User: The target is an addiction module antitoxin from Mycobacteriaceae. The site is mostly helical, with a strand and some loop residues alongside, and the binder is an antibody Fv, numbered sequentially along each chain.

Target: MARVQLTDDAKDDIRGLDGSVRTRVLKDLKKLEVSPSQRGDPLGSRNSGNLTGLRKLYVGPNKGYRAVFAAEGDDLAVVMVVAARADAECYEMAVARLTLMSDQNQQSEMVGLLRSIMGH

Starting design: VH: QITLKESGPTLVKPTQTLTLTCTFSGFSLSTYGVGVSWIRQPPGKALEWLALIRQNNKKFNNPSLKSRLTVTKDTSKNQVVLTMTNMDPVDTATYYCARVVSSWVFGYWGQGTLVTVSS VL: DIQMTQSPSSLSTSVGDRVTITCRASQGLDMFLAWYQQKPGKAPKLLIYEVTKLFSGVASRFSGSGSGTDFTFTISSLQPEDVATYFCQQYGSIPLTFGQGTKLEIK

Here is the predicted structure of the unmutated complex.
Amino acid sequence: MARVQLTDDAKDDIRGLDGSVRTRVLKDLKKLEVSPSQRGDPLGSRNSGNLTGLRKLYVGPNKGYRAVFAAEGDDLAVVMVVAARADAECYEMAVARLTLMSDQNQQSEMVGLLRSIMGH
Amino acid sequence: QITLKESGPTLVKPTQTLTLTCTFSGFSLSTYGVGVSWIRQPPGKALEWLALIRQNNKKFNNPSLKSRLTVTKDTSKNQVVLTMTNMDPVDTATYYCARVVSSWVFGYWGQGTLVTVSS
Amino acid sequence: DIQMTQSPSSLSTSVGDRVTITCRASQGLDMFLAWYQQKPGKAPKLLIYEVTKLFSGVASRFSGSGSGTDFTFTISSLQPEDVATYFCQQYGSIPLTFGQGTKLEIK
């Protein structure tokens, strides 16, 4: 099974949800433990450079939220954004968060995967 | 080596304003995911969270103290400053600054500074 | 505010014993629960975060479990250096709140 990890920003997104929504979102994110590279759909916008490695998963009650994540095969999934499905800036949020990632107090393989998405 | 150290007065009088400085090394407030928090502990009592400031300048204060607290940062000096107005003897405590390691969890702490509020 | 209630308030046991400390939250926390150790005159030391995850450098005899409102901290085999006060922290809601602690002593 893959490890599912959350960036600090993704944890903040989730923490800010109402309790029942948050619990359901976390339950839905556990689905990424199985074949994360085949879950959800490719994130299809080109507004912010090369995001071909990012995927989205609809989560929460009535699938009202999107989780943006990156996957390394069946070993690792890293969730970067959780936002309301109606939020048009989810894609831009993911890019902004990626470009600022340099913190090694997260797990090193998480940082490595995210840097590879940005072409490092 | 991540280190933090609290500095400022150890004795203040009631109604005075307390200003504490957290000076740190081994990390930068410009780094993604970094934040510094202030936490206090009255003698023999539980810890009480005061405030948190993040690299993106987002600030959070304990609502029970919100009008009394100001937190600011100086990234170039590796410093975070807490200001707390209208001090009272019940505010006597050891004051810590700490670096977050999972948004809201404190992995690295200063040694703490005891602040006594007494006339 | 989320209230954190710890039990027991103090505990005295022998080297090699299994130690269990509990925290109950007034609201569900999901993954947003941490455990700290504090020795007299020292700053707290983070042991566990996200309910079960050991912080870097923490011995494997420390573990955490639980869900919802009920959380457990365990020392599998008590060592002399584990004499300290242990407390939980919730970070599911602002303000962040801490348990009052469990003082652990050796008989």

What kind of surface does the antibody face?

Advisor: A mixed one. The target presents acidic Asp8, Asp9 and Asp12, basic Lys11, Arg15 and Arg22, and nonpolar side chains such as Leu6, Ile14, Leu26 and Met101. All structures and outcomes here are computed, not measured.

User: The first trial is VH p.Val101Gln / VL p.Phe32Gln. The valine has no steady contact, while the phenylalanine lies against target Ile14, Arg15 and Arg22. Does the pair disrupt association with the target?

Advisor: Yes, association is predicted to suffer, and no reliable binding arrangement emerges. Trading a well-packed ring for a polar amide is a plausible cause, though the two changes are not separated.

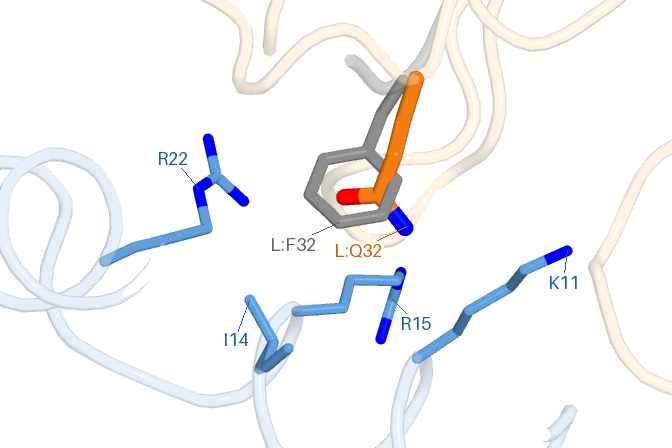
VL p.Phe32Gln overlaid on the earlier pose, with the old side chain gray, the new one orange, and target Lys11, Ile14, Arg15 and Arg22 blue. In every panel, a dashed line is a polar contact in that particular model; the description keeps to bonds found in a majority of the models.

User: Next is VH p.Tyr32Asn / VL p.Met31Phe. The tyrosine hydrogen-bonds to target Asp9 and rests against it, Leu100 and Met101; the methionine touches target Leu6 and Leu26. Should I expect a boost in binding?

Advisor: No, expect a decline. The antibody's placement becomes uncertain. Asparagine may be too small to replace the ring, and phenylalanine too rigid to replace methionine.

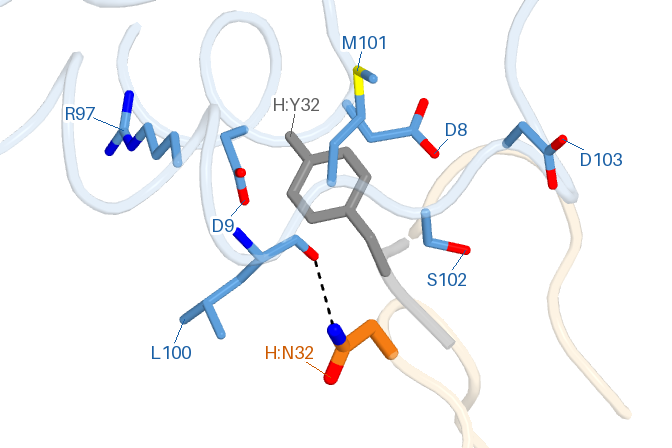
VH p.Tyr32Asn near target Asp9, Leu100 and Met101.

User: VH Ser102 hydrogen-bonds to target Lys11, and VL Ile94 only grazes target Arg15. Is VH p.Ser102Asp / VL p.Ile94Trp deleterious to binding?

Advisor: Yes, it is predicted to be deleterious. Aspartate beside lysine looks attractive, but without a dependable model of this complex, the contacts cannot explain the loss.

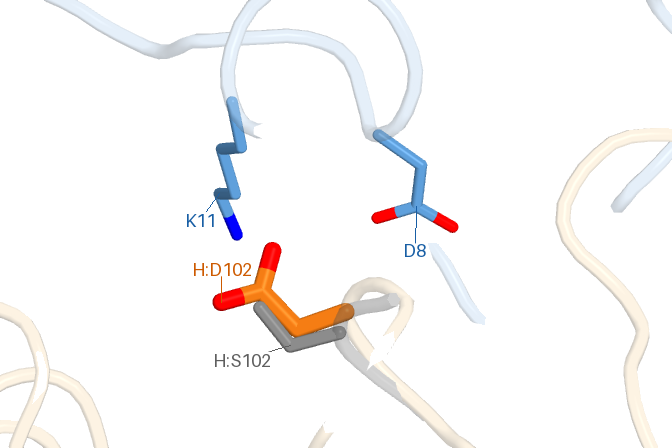
VH p.Ser102Asp overlaid on the earlier pose, with target Asp8 and Lys11.

User: VH p.Tyr32Phe keeps the ring that meets target Leu100 and Met101 but removes the hydroxyl. Does it disrupt association?

Advisor: Yes, computed association weakens, and the binding geometry is unresolved. In this setting, the tyrosine's hydrogen bond to target Asp9 probably helps hold the antibody in place.

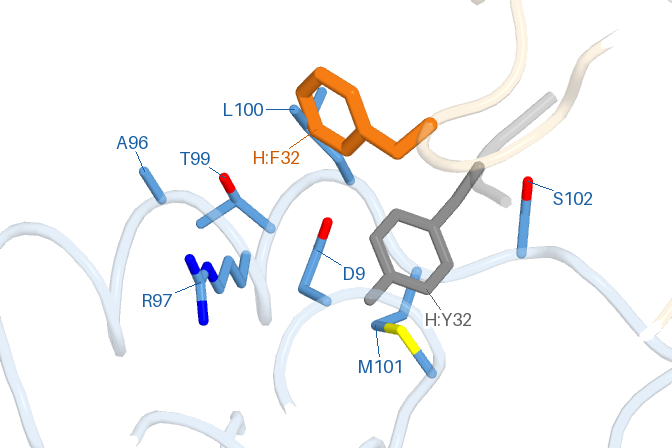
VH p.Tyr32Phe overlaid on the earlier pose, with target Asp9, Leu100 and Met101.

User: VL Asp30 forms a salt bridge with target Arg22, hydrogen-bonds to Thr23 and touches Leu26. Should I expect VL p.Asp30Tyr to boost binding?

Advisor: No, a decline is predicted, with no trustworthy fit. Tyrosine is bulkier and lacks the negative charge, so losing the salt bridge is a likely reason.

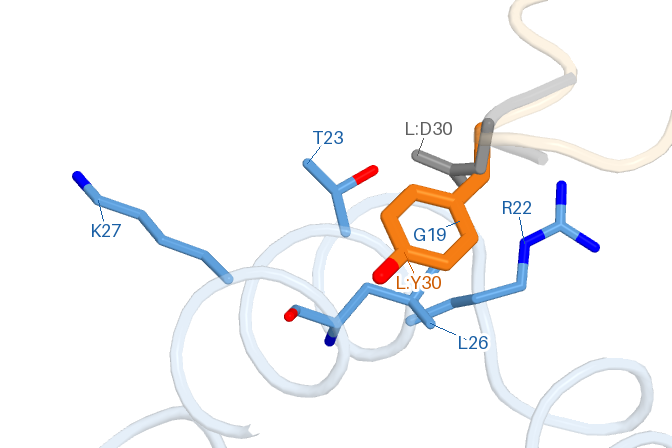
VL p.Asp30Tyr overlaid on the earlier pose, with target Arg22, Thr23 and Leu26.

User: Is VL p.Met31Phe deleterious by itself, replacing the methionine that sits against target Leu6 and Leu26?

Advisor: Yes, modelled binding worsens, and the new contacts cannot be assigned. Both side chains are nonpolar, which suggests that this patch also needs methionine's slim, flexible shape.

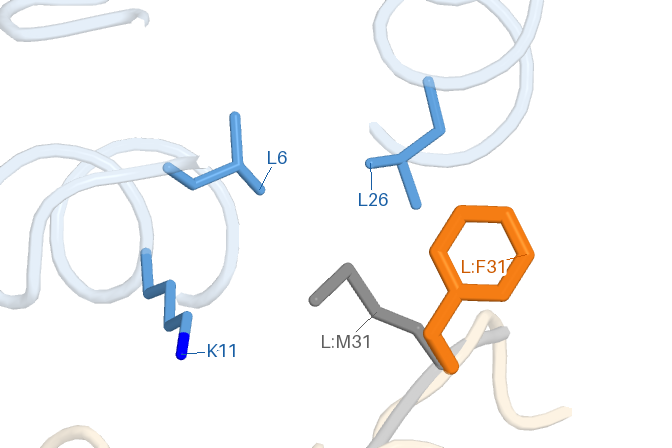
VL p.Met31Phe overlaid on the earlier pose, with target Leu6, Lys11 and Leu26.

User: VH p.Tyr32Asp / VL p.Ile94Trp replaces the tyrosine on target Asp9, Leu100 and Met101, and the isoleucine at the edge of target Arg15. Does that disrupt association?

Advisor: Yes, disruption is predicted, and the complex has no clear orientation. The aspartate gives up ring packing and may repel target Asp9, although the tryptophan could contribute too.

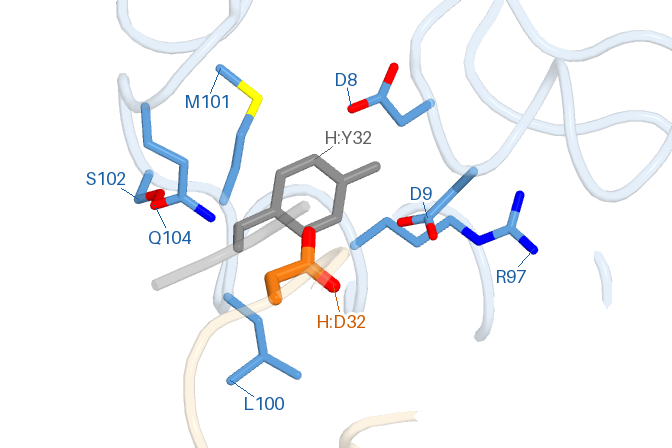
VH p.Tyr32Asp near target Asp8, Asp9, Leu100 and Met101.

User: VH p.Tyr32Met / VH p.Trp104Glu replaces that same tyrosine and a tryptophan that hydrogen-bonds to target Asp12 and leans on Arg15. Should I expect a boost?

Advisor: No, expect weaker binding, with no convincing placement. Losing both aromatic side chains may cost packing, and glutamate may be repelled by target Asp12. The starting design remains the running best.

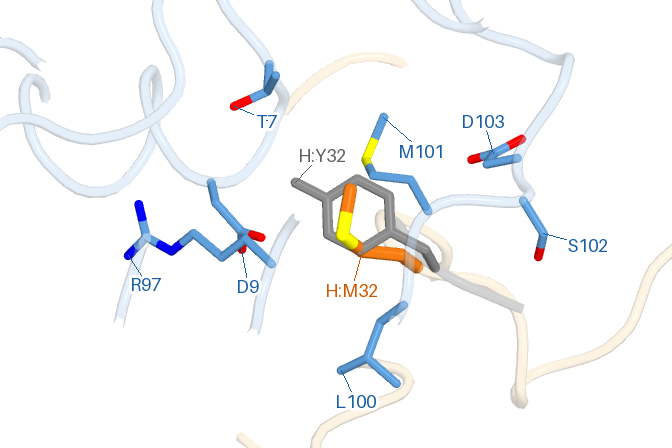
VH p.Tyr32Met overlaid on the earlier pose, with target Asp9, Leu100 and Met101.

User: VH p.Trp104Arg / VL p.Tyr91Asp changes the tryptophan on target Asp12 and Arg15, plus a tyrosine that just brushes Arg15. Is it deleterious?

Advisor: No, it is predicted to be highly advantageous, and it becomes the running best. VL Asp91 forms a salt bridge and a backbone hydrogen bond with target Arg15, while VH Arg104 lies against that arginine despite their like charges. VH Ser102 and VH Ser103 also gain hydrogen bonds to it, and the latter trades its bond to the backbone of target Asp8 for packing. This polar network around Arg15 probably explains the gain, but neither change is tested alone.

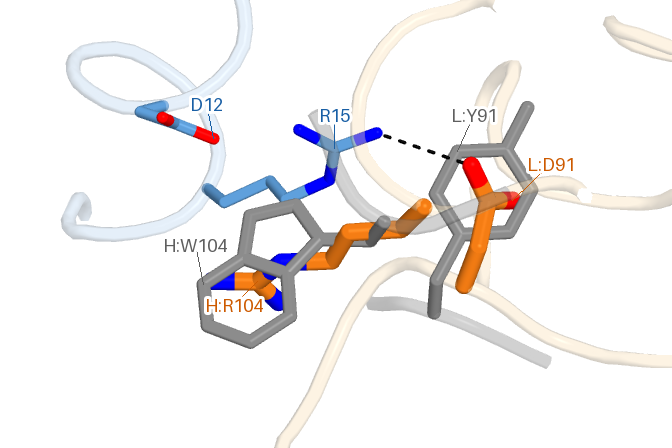
VH p.Trp104Arg / VL p.Tyr91Asp with target Asp12 and Arg15.

User: In this design, VL Gly92 hardly reaches target Arg15 and Arg22. Does VL p.Gly92Leu disrupt association?

Advisor: No, predicted association is promoted, and the change is kept. Leucine nestles against both arginines, probably covering their nonpolar stems. That seems to outweigh the lost backbone hydrogen bonds from VH Ser102 to target Arg15 and from VL Gly28 to target Arg22, along with VL Phe32's lost contact with Arg22.

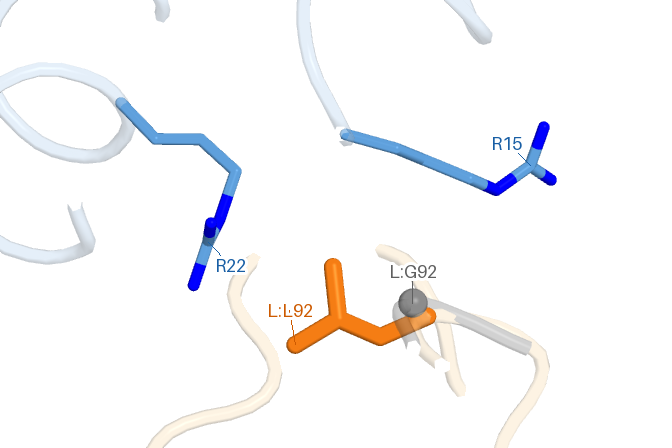
VL p.Gly92Leu with target Arg15 and Arg22.

User: VH Arg54 forms a salt bridge with target Asp12 and lies near target Arg15, which VH Arg104 touches. Should I expect VH p.Arg54Lys / VH p.Arg104Trp to boost binding?

Advisor: No, expect about the same binding, so the running best stands. The lysine pairs with target Asp8 instead, and the tryptophan contacts Arg15 without charge repulsion. This hints that VL Asp91 matters more than VH Arg104 in the earlier gain, though the present changes could offset each other.

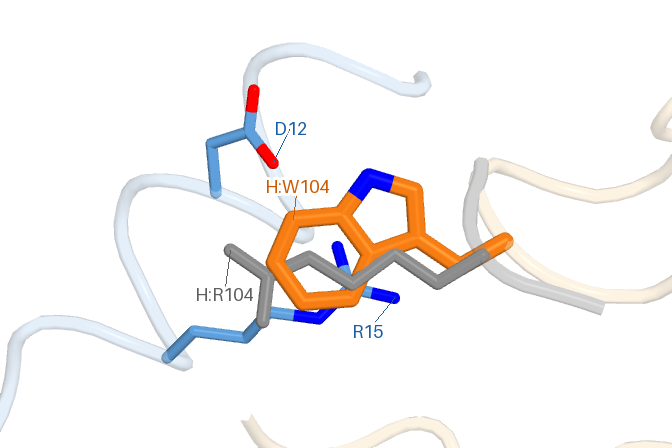
VH p.Arg104Trp with target Asp12 and Arg15.

User: VH Tyr32 now touches target Asp8, Met101 and Gln104, with hydrogen bonds to the backbone of Asp9 and from its own backbone to Gln104. VH Gly33 skims target Asp8. Is VH p.Tyr32Phe / VH p.Gly33Glu deleterious?

Advisor: No, it is computed to be advantageous, and both changes carry forward. The phenylalanine settles among target Met101, Val111 and Leu114. The glutamate meets target Thr7 and Asp8, hydrogen-bonding to the latter's backbone despite their shared charge. VH Gln55 gains a bond to the backbone of target Leu100, and VH Lys58 gains salt bridges to target Asp9 and Asp12.

The same phenylalanine lowers predicted binding in the starting design, so context appears to matter. The glutamate, the changes already kept, or both may let the ring reach a nonpolar patch where a hydroxyl offers little.

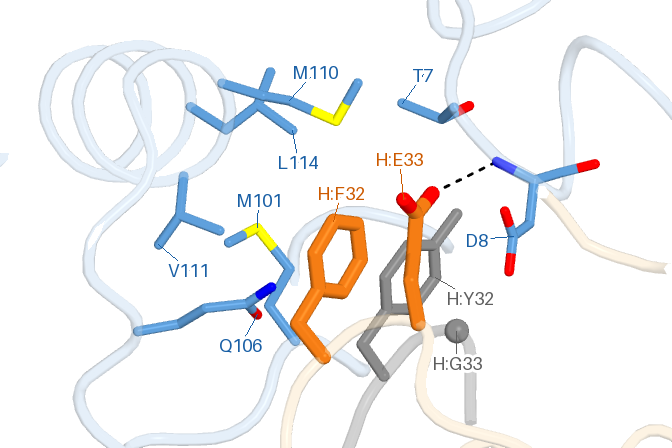
VH p.Tyr32Phe / VH p.Gly33Glu with target Thr7, Asp8, Met101, Val111 and Leu114.

User: VH Thr31 rests against target Gln104 and Gln106. Does VH p.Thr31Val disrupt association?

Advisor: No, modelled association is essentially unaffected, and threonine stays. The similarly shaped valine keeps the Gln106 contact while VH Ser30 picks up packing against target Gln104, suggesting that the threonine's hydroxyl contributes little.

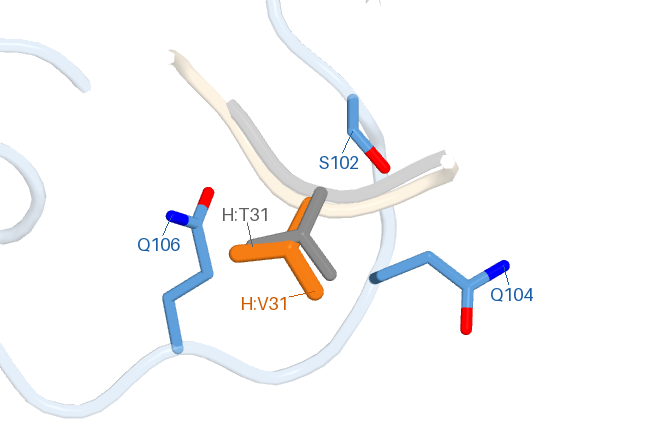
VH p.Thr31Val with target Ser102, Gln104 and Gln106.

User: VH Glu33 contacts target Thr7 and Asp8, and VL Leu92 covers target Arg15 and Arg22. Should I expect a boost from VH p.Glu33Gln / VL p.Leu92Tyr?

Advisor: No, expect a decline; neither change is kept. Glutamine preserves the contacts without the like charge, tyrosine adds hydrogen bonds to target Arg22 and the backbone of Arg15, and VL Phe32 gains contact with target Lys11. These apparently favorable contacts do not explain the result, and neither change can be singled out.

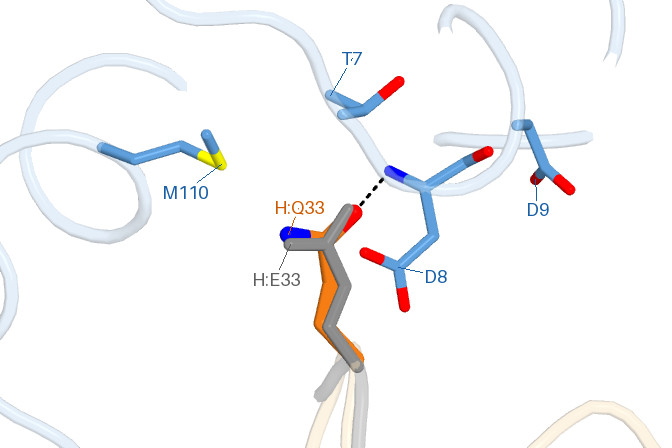
VH p.Glu33Gln with target Thr7, Asp8, Asp9 and Met110.

User: VL Phe32 lies against target Ile14 and Arg15. Is VL p.Phe32Leu deleterious?

Advisor: Yes, it is predicted to be deleterious. Leucine reaches Arg15 but not Ile14, while VL Asp30 loses packing against target Arg22 and VL Met31 against target Leu6. The ring probably both fills space and supports its neighbors in the loop.

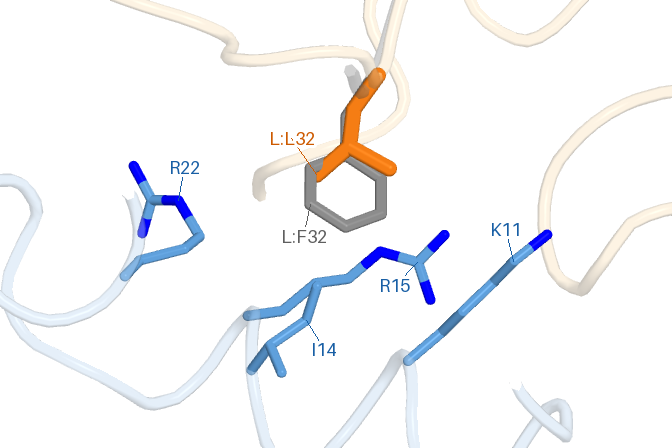
VL p.Phe32Leu with target Lys11, Ile14, Arg15 and Arg22.

User: Which design ranks best overall?

Advisor: The one carrying VH p.Tyr32Phe / VH p.Gly33Glu / VH p.Trp104Arg / VL p.Tyr91Asp / VL p.Gly92Leu. Its predicted binding is far better than the starting design's, and its interface is modelled with confidence.

Final design: VH: QITLKESGPTLVKPTQTLTLTCTFSGFSLSTFEVGVSWIRQPPGKALEWLALIRQNNKKFNNPSLKSRLTVTKDTSKNQVVLTMTNMDPVDTATYYCARVVSSRVFGYWGQGTLVTVSS VL: DIQMTQSPSSLSTSVGDRVTITCRASQGLDMFLAWYQQKPGKAPKLLIYEVTKLFSGVASRFSGSGSGTDFTFTISSLQPEDVATYFCQQDLSIPLTFGQGTKLEIK

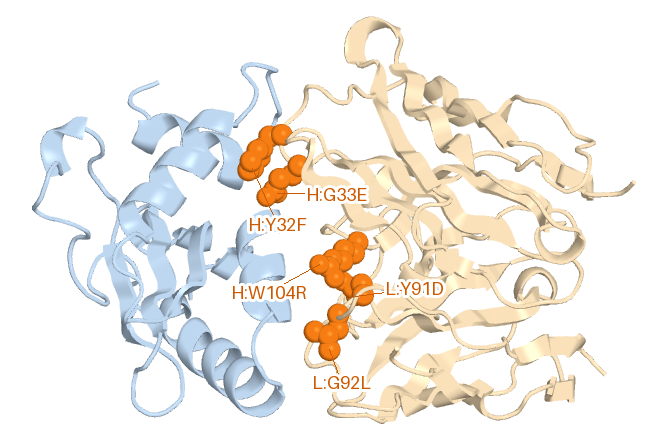
The whole final complex, with the target pale blue, the binder pale orange, and side chains that differ from the start as orange spheres.

User: What does this target want from a binder?

Advisor: The predictions favor opposite charges supported by close packing. On the basic side, that means aspartates at VL 30 and VL 91 for target Arg22 and Arg15, leucine at VL 92 against both, and VL Glu50 paired with target Lys11. The adjoining nonpolar surface prefers flexible methionine at VL 31 and an aromatic ring at VL 32.

On the acidic side, VH Arg54, VH Lys58 and VH Arg104 all pair with target Asp12 in the final model, while VH Ser102 and VH Ser103 hydrogen-bond to target Lys11 and Arg15. Phenylalanine at VH 32 is favored alongside VH Glu33 and the other kept changes, whereas the starting design prefers tyrosine. Valine at VH 31 is tolerated, as is lysine at VH 54 together with tryptophan at VH 104.

The predictions argue against shrinking VL Phe32 or putting rings at VL 30 or VL 31. They also disfavor acids at VH 32, VH 102 and VH 104, tryptophan at VL 94, and VH Gln33 with VL Tyr92, though that evidence comes only from paired changes.